# Antibody recognition of a MerR family regulator

The target was a MerR family transcriptional regulator from Cytophagia.

Target sequence: MKDDSHKLYYNINEAAARYGFDASKLRYWESVFPMLKPEKRGGDRIYTLADLEILDEIVYLVEHKKHKLSAARQIMESDRSQRSKIKRAIQQLEVVKRYLQDVKELLK

Starting antibody Fv, numbered sequentially along each chain: VH: EVQLQQSGPELVKPGASVKISCKASGYTFTESDMNWVKQSPEKSLEWIGEMDPKDGETTYNQNFKAKATLTVDQSSSTAYMQLKSLTSEDSAVYYCARLPNRRGGKYGFAMDVWGTGTTVTVSS VL: DIQMTQSPASLSASVGATVTITCRTSENIGRFLAWYQQRQGKSPQLLVYAASNLADGVPSRFSGSGSGTQYSLKINSLQSEDVARYYCQHSFRNPLTFGGGTQLEIK

Structure prediction before any mutation:
């Protein structure tokens, strides 16, 4: 894989080779990590760049940080829930910002 | 701009301890692990350990587990490394370096910003 | 521990030359390899992450390649400012380890 910015899709063997793994390990991780859901078409798994980002996070937690799979799953689920909460908070603040801008215009 | 500013050079006697600071600025301190690296006079690089600034959890290279203690002050965005029982073998330049927590998928494989370096000289 | 064998230890080449530095690993580390440049008296700076991706601001004459257990840093059209010491490093698992370094000089 010489130019990752050019390639958009990976089959399961290409994705596994990116990490030095067998495809069977990735199939097992699909069953352990609910957020890892590559699309299946005609018996092939298609990994997108977003799927590879999820794989990078799993490998970091399991190999680099040495978490057990269940702990790594819980960390990833917690992080994603917190990111969703932050997104909702930002959206609410944008609504308030628009309201305050409208009031400011009325007072001119 | 991301910066890691380290404390100044230390000249110390054998048996003493030293505490090196690494003040982070220009990024969210808890989004990156803080790493410490030793560079010997022969220019070899050794990883000392990694500290998660969110909760202070640390992982040490076994070779440094009795030598180094990594701590953090989250409120000041400052990481610390204490080296104890210094010998001439500990004379080196010490770096802090951040390793992103893979948020957004970029640079999580590398120490993308290094500190200014702290020279420790142990002499009799 | 994952051993990082970097070669050559020193290298001398003319301005405009193409040079290659290699890094062999004792086990498959996939794409968890980085290259750093350290100029005399300065801190290391990231050149390449994930084996082949250039860090922001790095000139395109630098390129990284490789996978598995063998990796390379290539410098095309060598410039005088490329005089530095170069290191590979893996972040695959604890402990993180560095190659022994390559001192690059202009002859």
């Amino acid at each position: 894989m010489k130019d990752d910015s050019h390639k958009l899709y990976y089959n399961i063997n290409e994705a596994a080779a990116r990490y030095g793994f067998d495809a069977s390990k990735l199939r097992y991780w699909e069953s352990v990590f609910p957020m890892l859901k590559p699309e299946k078409r005609g018996g092939d798994r298609i990994y997108t760049l977003a799927d590879l980002e999820i794989l990078d996070e799993i490998v970091y937690l399991v190999e680099h940080k040495k978490h057990k799979l269940s702990a790594a799953r819980q960390i990833m689920e917690s992080d994603r829930s917190q990111r969703s909460k932050i997104k909702r908070a930002i959206q609410q603040l944008e609504v308030v910002k628009r309201y305050l801008q409208d009031v400011k215009e009325l007072l001119k | 701009e991301v910066q890691l500013q380290q404390s100044g050079p230390e000249l110390v006697k054998p048996g003493a301890s030293v505490k090196i600071s690494c003040k982070a600025s220009g990024y969210t301190f808890t989004e990156s692990d803080m790493n410490w690296v030793k560079q010997s006079p022969e220019k070899s690089l050794e990883w000392i350990g990694e500290m998660d600034p969110k909760d202070g959890e640390t992982t040490y290279n076994q070779n440094f587990k009795a030598k180094a203690t990594l701590t953090v002050d989250q409120s000041s965005s400052t990481a610390y490394m204490q080296l104890k029982s210094l010998t001439s073998e500990d004379s080196a330049v010490y770096y802090c370096a951040r390793l992103p927590n893979r948020r957004g998928g970029k640079y999580g494989f590398a120490m993308d910003v290094w500190g200014t370096g702290t020279t420790v000289t142990v002499s009799s | 521990d994952i051993q990082m064998t970097q070669s050559p230890a020193s290298l001398s080449a003319s301005v405009g030359a193409t040079v290659t530095i290699t890094c062999r690993t004792s086990e498959n580390i996939g794409r968890f390899l980085a290259w750093y440049q350290q100029r005399q008296g300065k801190s290391p700076q990231l050149l390449v992450y994930a084996a082949s991706n250039l860090a922001d601001g790095v000139p395109s004459r630098f390129s990284g390649s490789g996978s598995g257990t063998q990796y390379s840093l290539k410098i095309n059209s060598l410039q005088s400012e490329d005089v530095a010491r170069y290191y590979c490093q893996h972040s695959f698992r604890n402990p993180l380890t560095f190659g022994g370094g390559t001192q690059l000089e202009i002859k």

All structures and outcomes here were predicted by computation, not measured.

## Step 1. Light Gly30Arg

Light Gly30, in CDR-L1, grazed target Arg18 and Tyr19. Against the starting design, the first reference, Gly30Arg was predicted to be severely detrimental to binding. No reliable complex emerged. A long, positive side chain may have been hard to accommodate beside Arg18.

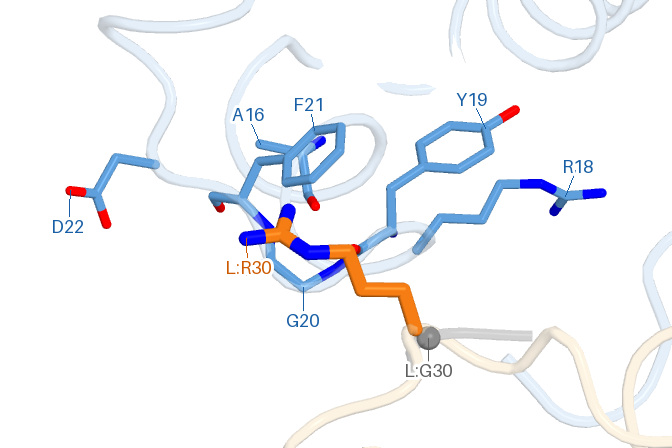
Light Gly30Arg near target Arg18 and Tyr19, with the old side chain gray, the new one orange and target residues blue. These views use one predicted model apiece and draw its polar contacts as dashes; the text counts only contacts that most of the models share.

## Step 2. Heavy Asp33Phe and Gly104Arg

Heavy Asp33, in CDR-H1, hydrogen-bonded to target Tyr60 and formed a salt bridge with Lys65; heavy Gly104, in CDR-H3, had no lasting contact. The variant was classed as strongly affinity-lowering in the prediction, and its placement was uncertain. Phenylalanine can make neither polar interaction, though either mutation could have been responsible.

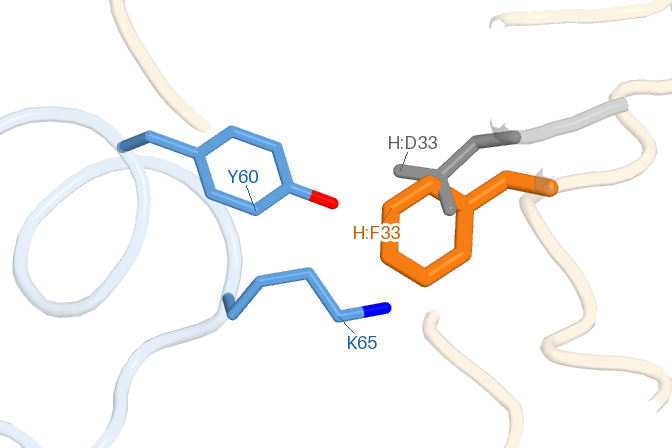
Heavy Asp33Phe with target Tyr60 and Lys65.

## Step 3. Heavy Glu50Val

Heavy Glu50, in CDR-H2, hydrogen-bonded to target His64 and paired with Lys65. With valine there, modelled binding was judged far worse. No dependable pose was found, plausibly because a short hydrocarbon left both polar groups without their partner.

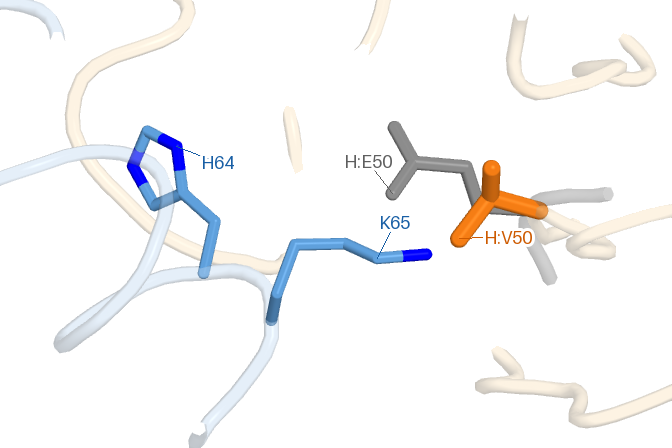
Heavy Glu50Val with target His64 and Lys65.

## Step 4. Light Ser91Glu

Light Ser91, in CDR-L3, made a backbone hydrogen bond with target His64. As a result of Ser91Glu, much predicted affinity was lost. The complex could not be placed reliably. A backbone bond depends on loop shape, which a larger, charged side chain may have disturbed.

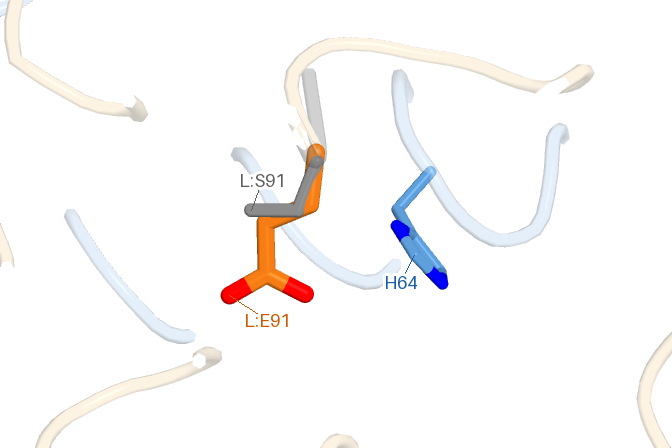
Light Ser91Glu with target His64.

## Step 5. Light Ser91Asp

Ser91Asp put a shorter acid at the same His64 contact. It produced much looser computed binding than the reference, again without a trustworthy pose. Shortening the side chain was no remedy, suggesting that the site tolerated a carboxylate poorly.

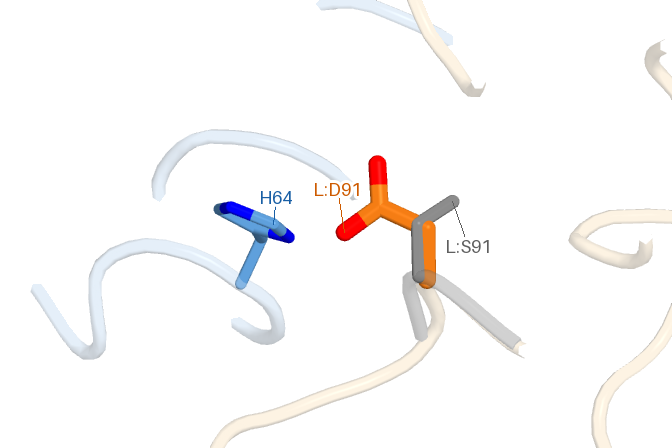
Light Ser91Asp with target His64.

## Step 6. Heavy Gly108Lys and light Phe92Ile

Heavy Gly108, in CDR-H3, had no consistent contact. Light Phe92, in CDR-L3, lay against target Val59 and Glu63 and shared a backbone hydrogen bond with His64. Together the mutations were predicted to benefit binding, and the variant became the reference.

In a shifted pose, Lys108 formed salt bridges with target Glu53 and Asp56. Ile92 only brushed Tyr19, Val59, Glu63 and His64, while light Arg93 gained packing against Glu63. Charge pairing with the acidic helix was a plausible cause, but neither mutation was tested alone.

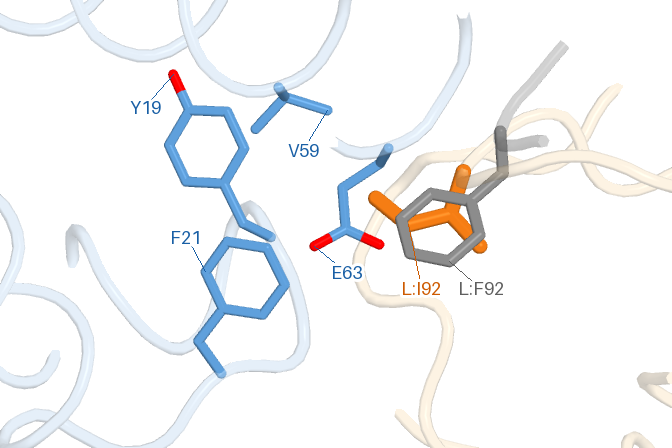
Light Phe92Ile with target Tyr19, Val59 and Glu63.

## Step 7. Heavy Phe109Trp

Heavy Phe109, in CDR-H3, rested on target Asp56, Tyr60 and His64. Phe109Trp was classed as affinity-enhancing by the model and was carried forward. Tryptophan kept Asp56 and Tyr60 and exchanged His64 for Glu57. Its broader ring probably covered this helix face more effectively.

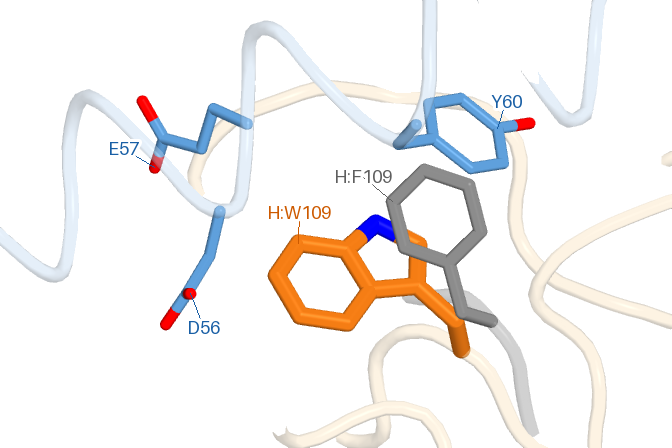
Heavy Phe109Trp with target Asp56, Glu57 and Tyr60.

## Step 8. Heavy Trp109Leu and light Phe32Tyr

Heavy Trp109 covered target Asp56, Glu57 and Tyr60; light Phe32, in CDR-L1, contacted Tyr19, Val59 and Tyr60. The double variant's predicted binding was judged worse, so the reference stood.

Leu109 reached only Tyr60 and His64, and Tyr32 lost Tyr60. The antibody shifted, breaking a salt bridge that heavy Lys108 made with target Glu57 in the reference. Reduced aromatic coverage may have mattered, but the two effects could not be separated.

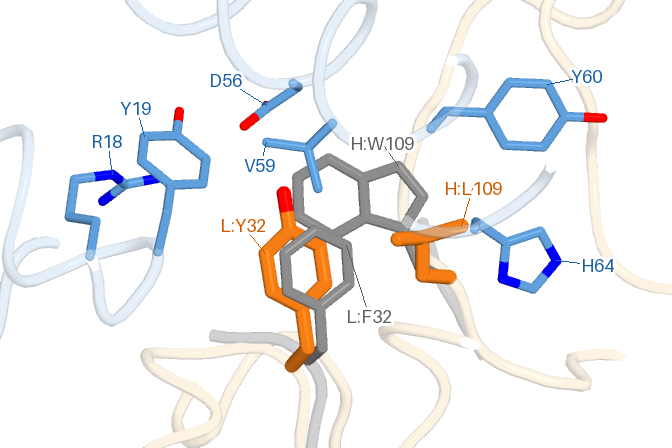
Light Phe32Tyr and heavy Trp109Leu with target Tyr19, Asp56, Val59, Tyr60 and His64.

## Step 9. Light Phe32Arg

Arginine replaced the ring that spanned target Tyr19, Val59 and Tyr60. Predicted affinity fell steeply, and no credible complex was obtained. A charged group probably suited this largely nonpolar patch poorly, especially with target Arg18 nearby.

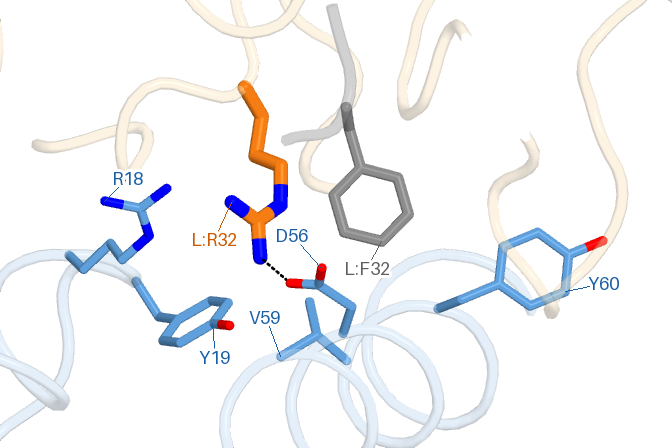
Light Phe32Arg with target Arg18, Tyr19, Val59 and Tyr60.

## Step 10. Heavy Trp109Pro

Proline replaced the tryptophan lying across target Asp56, Glu57 and Tyr60. It produced far looser modelled binding. Pro109 retained only Tyr60, the pose moved, and heavy Lys108 parted from Glu57. Proline offers little surface and restricts the backbone, so both packing and loop shape may have suffered.

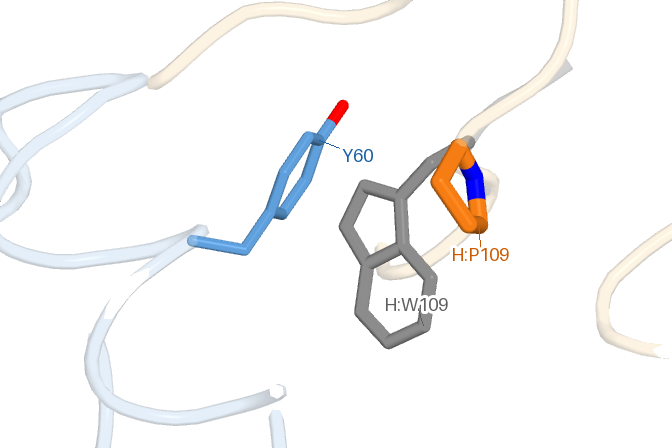
Heavy Trp109Pro with target Tyr60.

## Step 11. Heavy Leu99Asn and light Gly30Leu

Heavy Leu99, in CDR-H3, made marginal contact with target His64, as light Gly30 did with Arg18 and Tyr19. The combination was predicted to be highly detrimental and gave no reliable pose. Together with step 1, this suggested little room at light position 30, although Asn99 could also have been the cause.

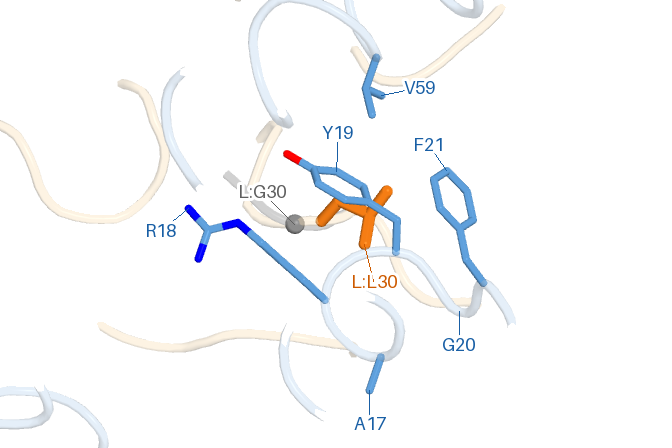
Light Gly30Leu with target Arg18, Tyr19 and Gly20.

## Step 12. Heavy Glu50Lys

In this reference, heavy Glu50 both hydrogen-bonded to target His64 and packed against it. Glu50Lys was computed to be affinity-lowering. Lysine kept a hydrogen bond to His64, but the pose changed, and salt bridges from heavy Asp33 to target Lys65 and heavy Lys108 to target Glu57 disappeared. A positive charge near Lys65 may have driven the rearrangement.

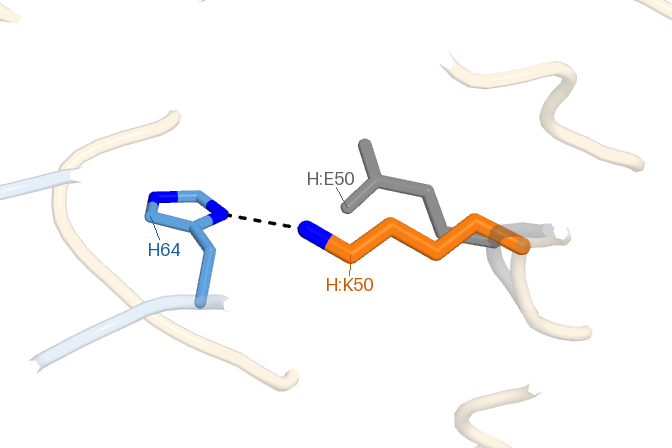
Heavy Glu50Lys with target His64.

## Step 13. Light Phe32Ile

Isoleucine was tried in place of the ring contacting target Tyr19, Val59 and Tyr60. Its modelled binding was judged worse than the reference's. Only Tyr19 remained in contact, and the displaced antibody lost the heavy Lys108 salt bridge. Nonpolar character alone was apparently insufficient without the ring's reach.

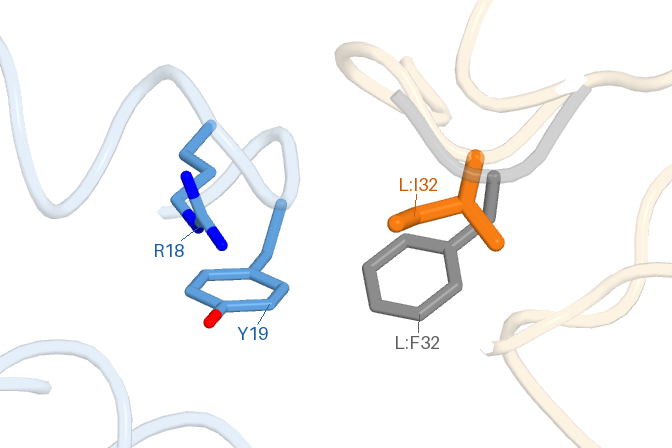
Light Phe32Ile with target Arg18 and Tyr19.

## Step 14. Light Phe32Met

Methionine offered a longer, flexible replacement for the same ring on Tyr19, Val59 and Tyr60. As a result, predicted affinity was lost. Met32 lay against target Asp56 and Val59 but neither tyrosine, and heavy Lys108 again lost its salt bridge. The overall pose held, suggesting that local aromatic packing mattered.

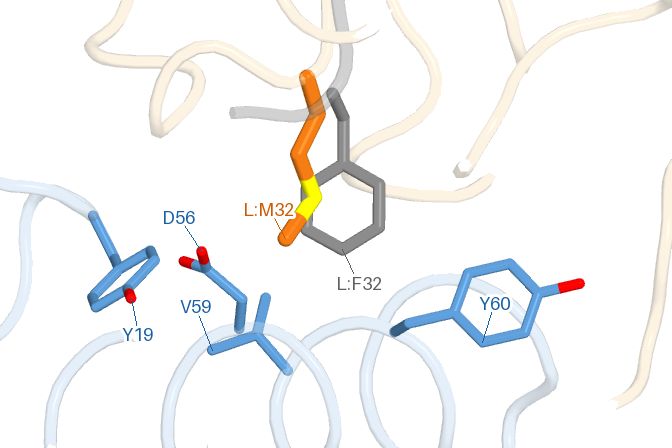
Light Phe32Met with target Tyr19, Asp56, Val59 and Tyr60.

## Step 15. Light Phe32Thr

Threonine put a small, polar side chain where phenylalanine had met Val59 and the two target tyrosines. It produced much looser predicted binding. Thr32 scarcely reached Tyr19, the antibody shifted, and light Ile92 lost target Val59. Having neither the ring's size nor its hydrophobicity probably explained the larger penalty.

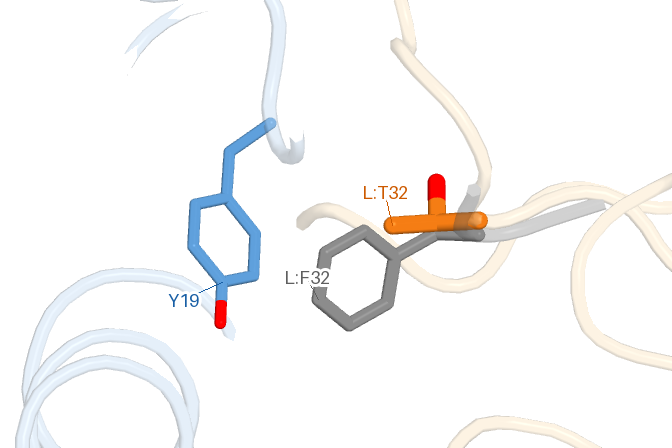
Light Phe32Thr with target Tyr19.

## Step 16. Light Arg31Ile

Light Arg31, in CDR-L1, lay against target Arg18, bringing two positive charges together. Arg31Ile was predicted to be beneficial and became the reference. Isoleucine packed against target Asp56 instead. Relief of repulsion was the likely reason, particularly as Arg31 had already lost the salt bridge to Asp56 that it made in the starting design.

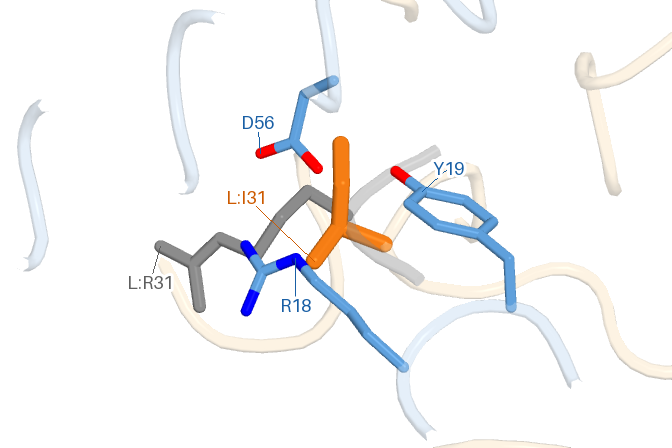
Light Arg31Ile with target Arg18, Tyr19 and Asp56.

## Step 17. Heavy Pro100Tyr

Heavy Pro100, in CDR-H3, lightly touched target Tyr60. The tyrosine variant was classed as strongly affinity-lowering in the prediction. Tyr100 found no stable partner, the pose shifted, and heavy Lys108 and Trp109 both lost target Glu57. Proline may have served mainly to shape the loop for those residues.

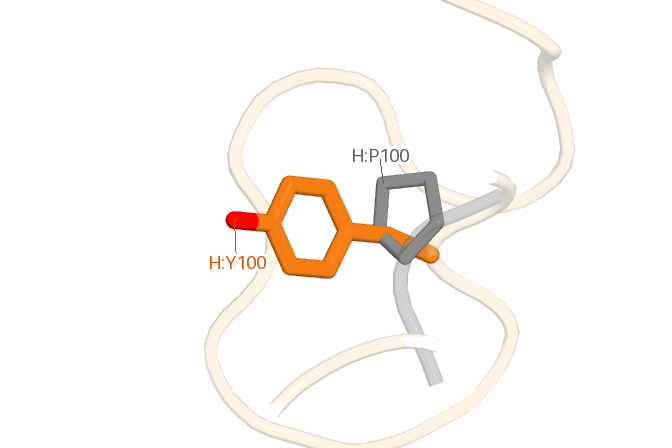
Heavy Pro100Tyr, with no target residue close enough to draw.

## Step 18. Heavy Asp33Tyr

Heavy Asp33 formed a salt bridge with target Lys65. With tyrosine there, computed binding was judged worse, and the reference was kept. Tyr33 packed on target Tyr60, and in the altered pose heavy Glu57 took over the pairing with Lys65. Heavy Lys108 and Trp109, however, lost the target's own Glu57. The new contacts apparently did not repay that displacement.

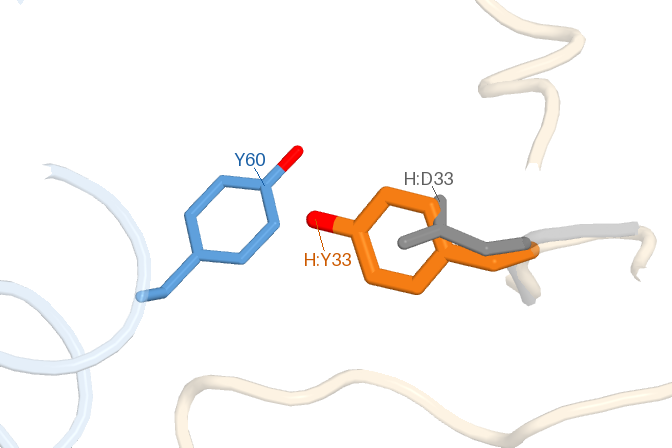
Heavy Asp33Tyr with target Tyr60.

## What the target wants from a binder

The best design came from step 16 and carried heavy Gly108Lys and Phe109Trp with light Arg31Ile and Phe92Ile. It had a confidently modelled interface and was predicted to bind far better than the starting antibody.

Final sequence: VH: EVQLQQSGPELVKPGASVKISCKASGYTFTESDMNWVKQSPEKSLEWIGEMDPKDGETTYNQNFKAKATLTVDQSSSTAYMQLKSLTSEDSAVYYCARLPNRRGGKYKWAMDVWGTGTTVTVSS VL: DIQMTQSPASLSASVGATVTITCRTSENIGIFLAWYQQRQGKSPQLLVYAASNLADGVPSRFSGSGSGTQYSLKINSLQSEDVARYYCQHSIRNPLTFGGGTQLEIK

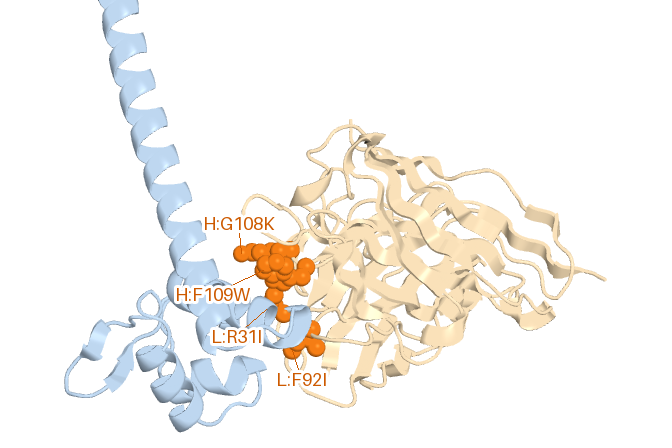
The final complex, with the target pale blue, the antibody pale orange and the side chains changed from the start as orange spheres.

The predictions favored two aromatic anchors: tryptophan at heavy 109 on target Glu57 and Tyr60, and phenylalanine at light 32 across Tyr19, Val59 and Tyr60. Beside them, they preferred uncharged isoleucine to arginine at light 31, near target Arg18.

Complementary polar groups completed the site: acids at heavy 33 and 50 for target Lys65 and His64, and lysine at heavy 108 for Glu57. That lysine was introduced only together with light Ile92, which finally packed on Tyr19 and Val59 and made a backbone bond to His64. Light Arg93 and heavy Arg102 paired with target Glu63 and Asp79, though neither was varied.

The predictions argued against bulk at light 30, acids at light 91, nonaromatic residues at either anchor, and replacing the acids at heavy 33 and 50. They also favored keeping heavy Pro100, whose value probably lay in loop shape more than in direct contact.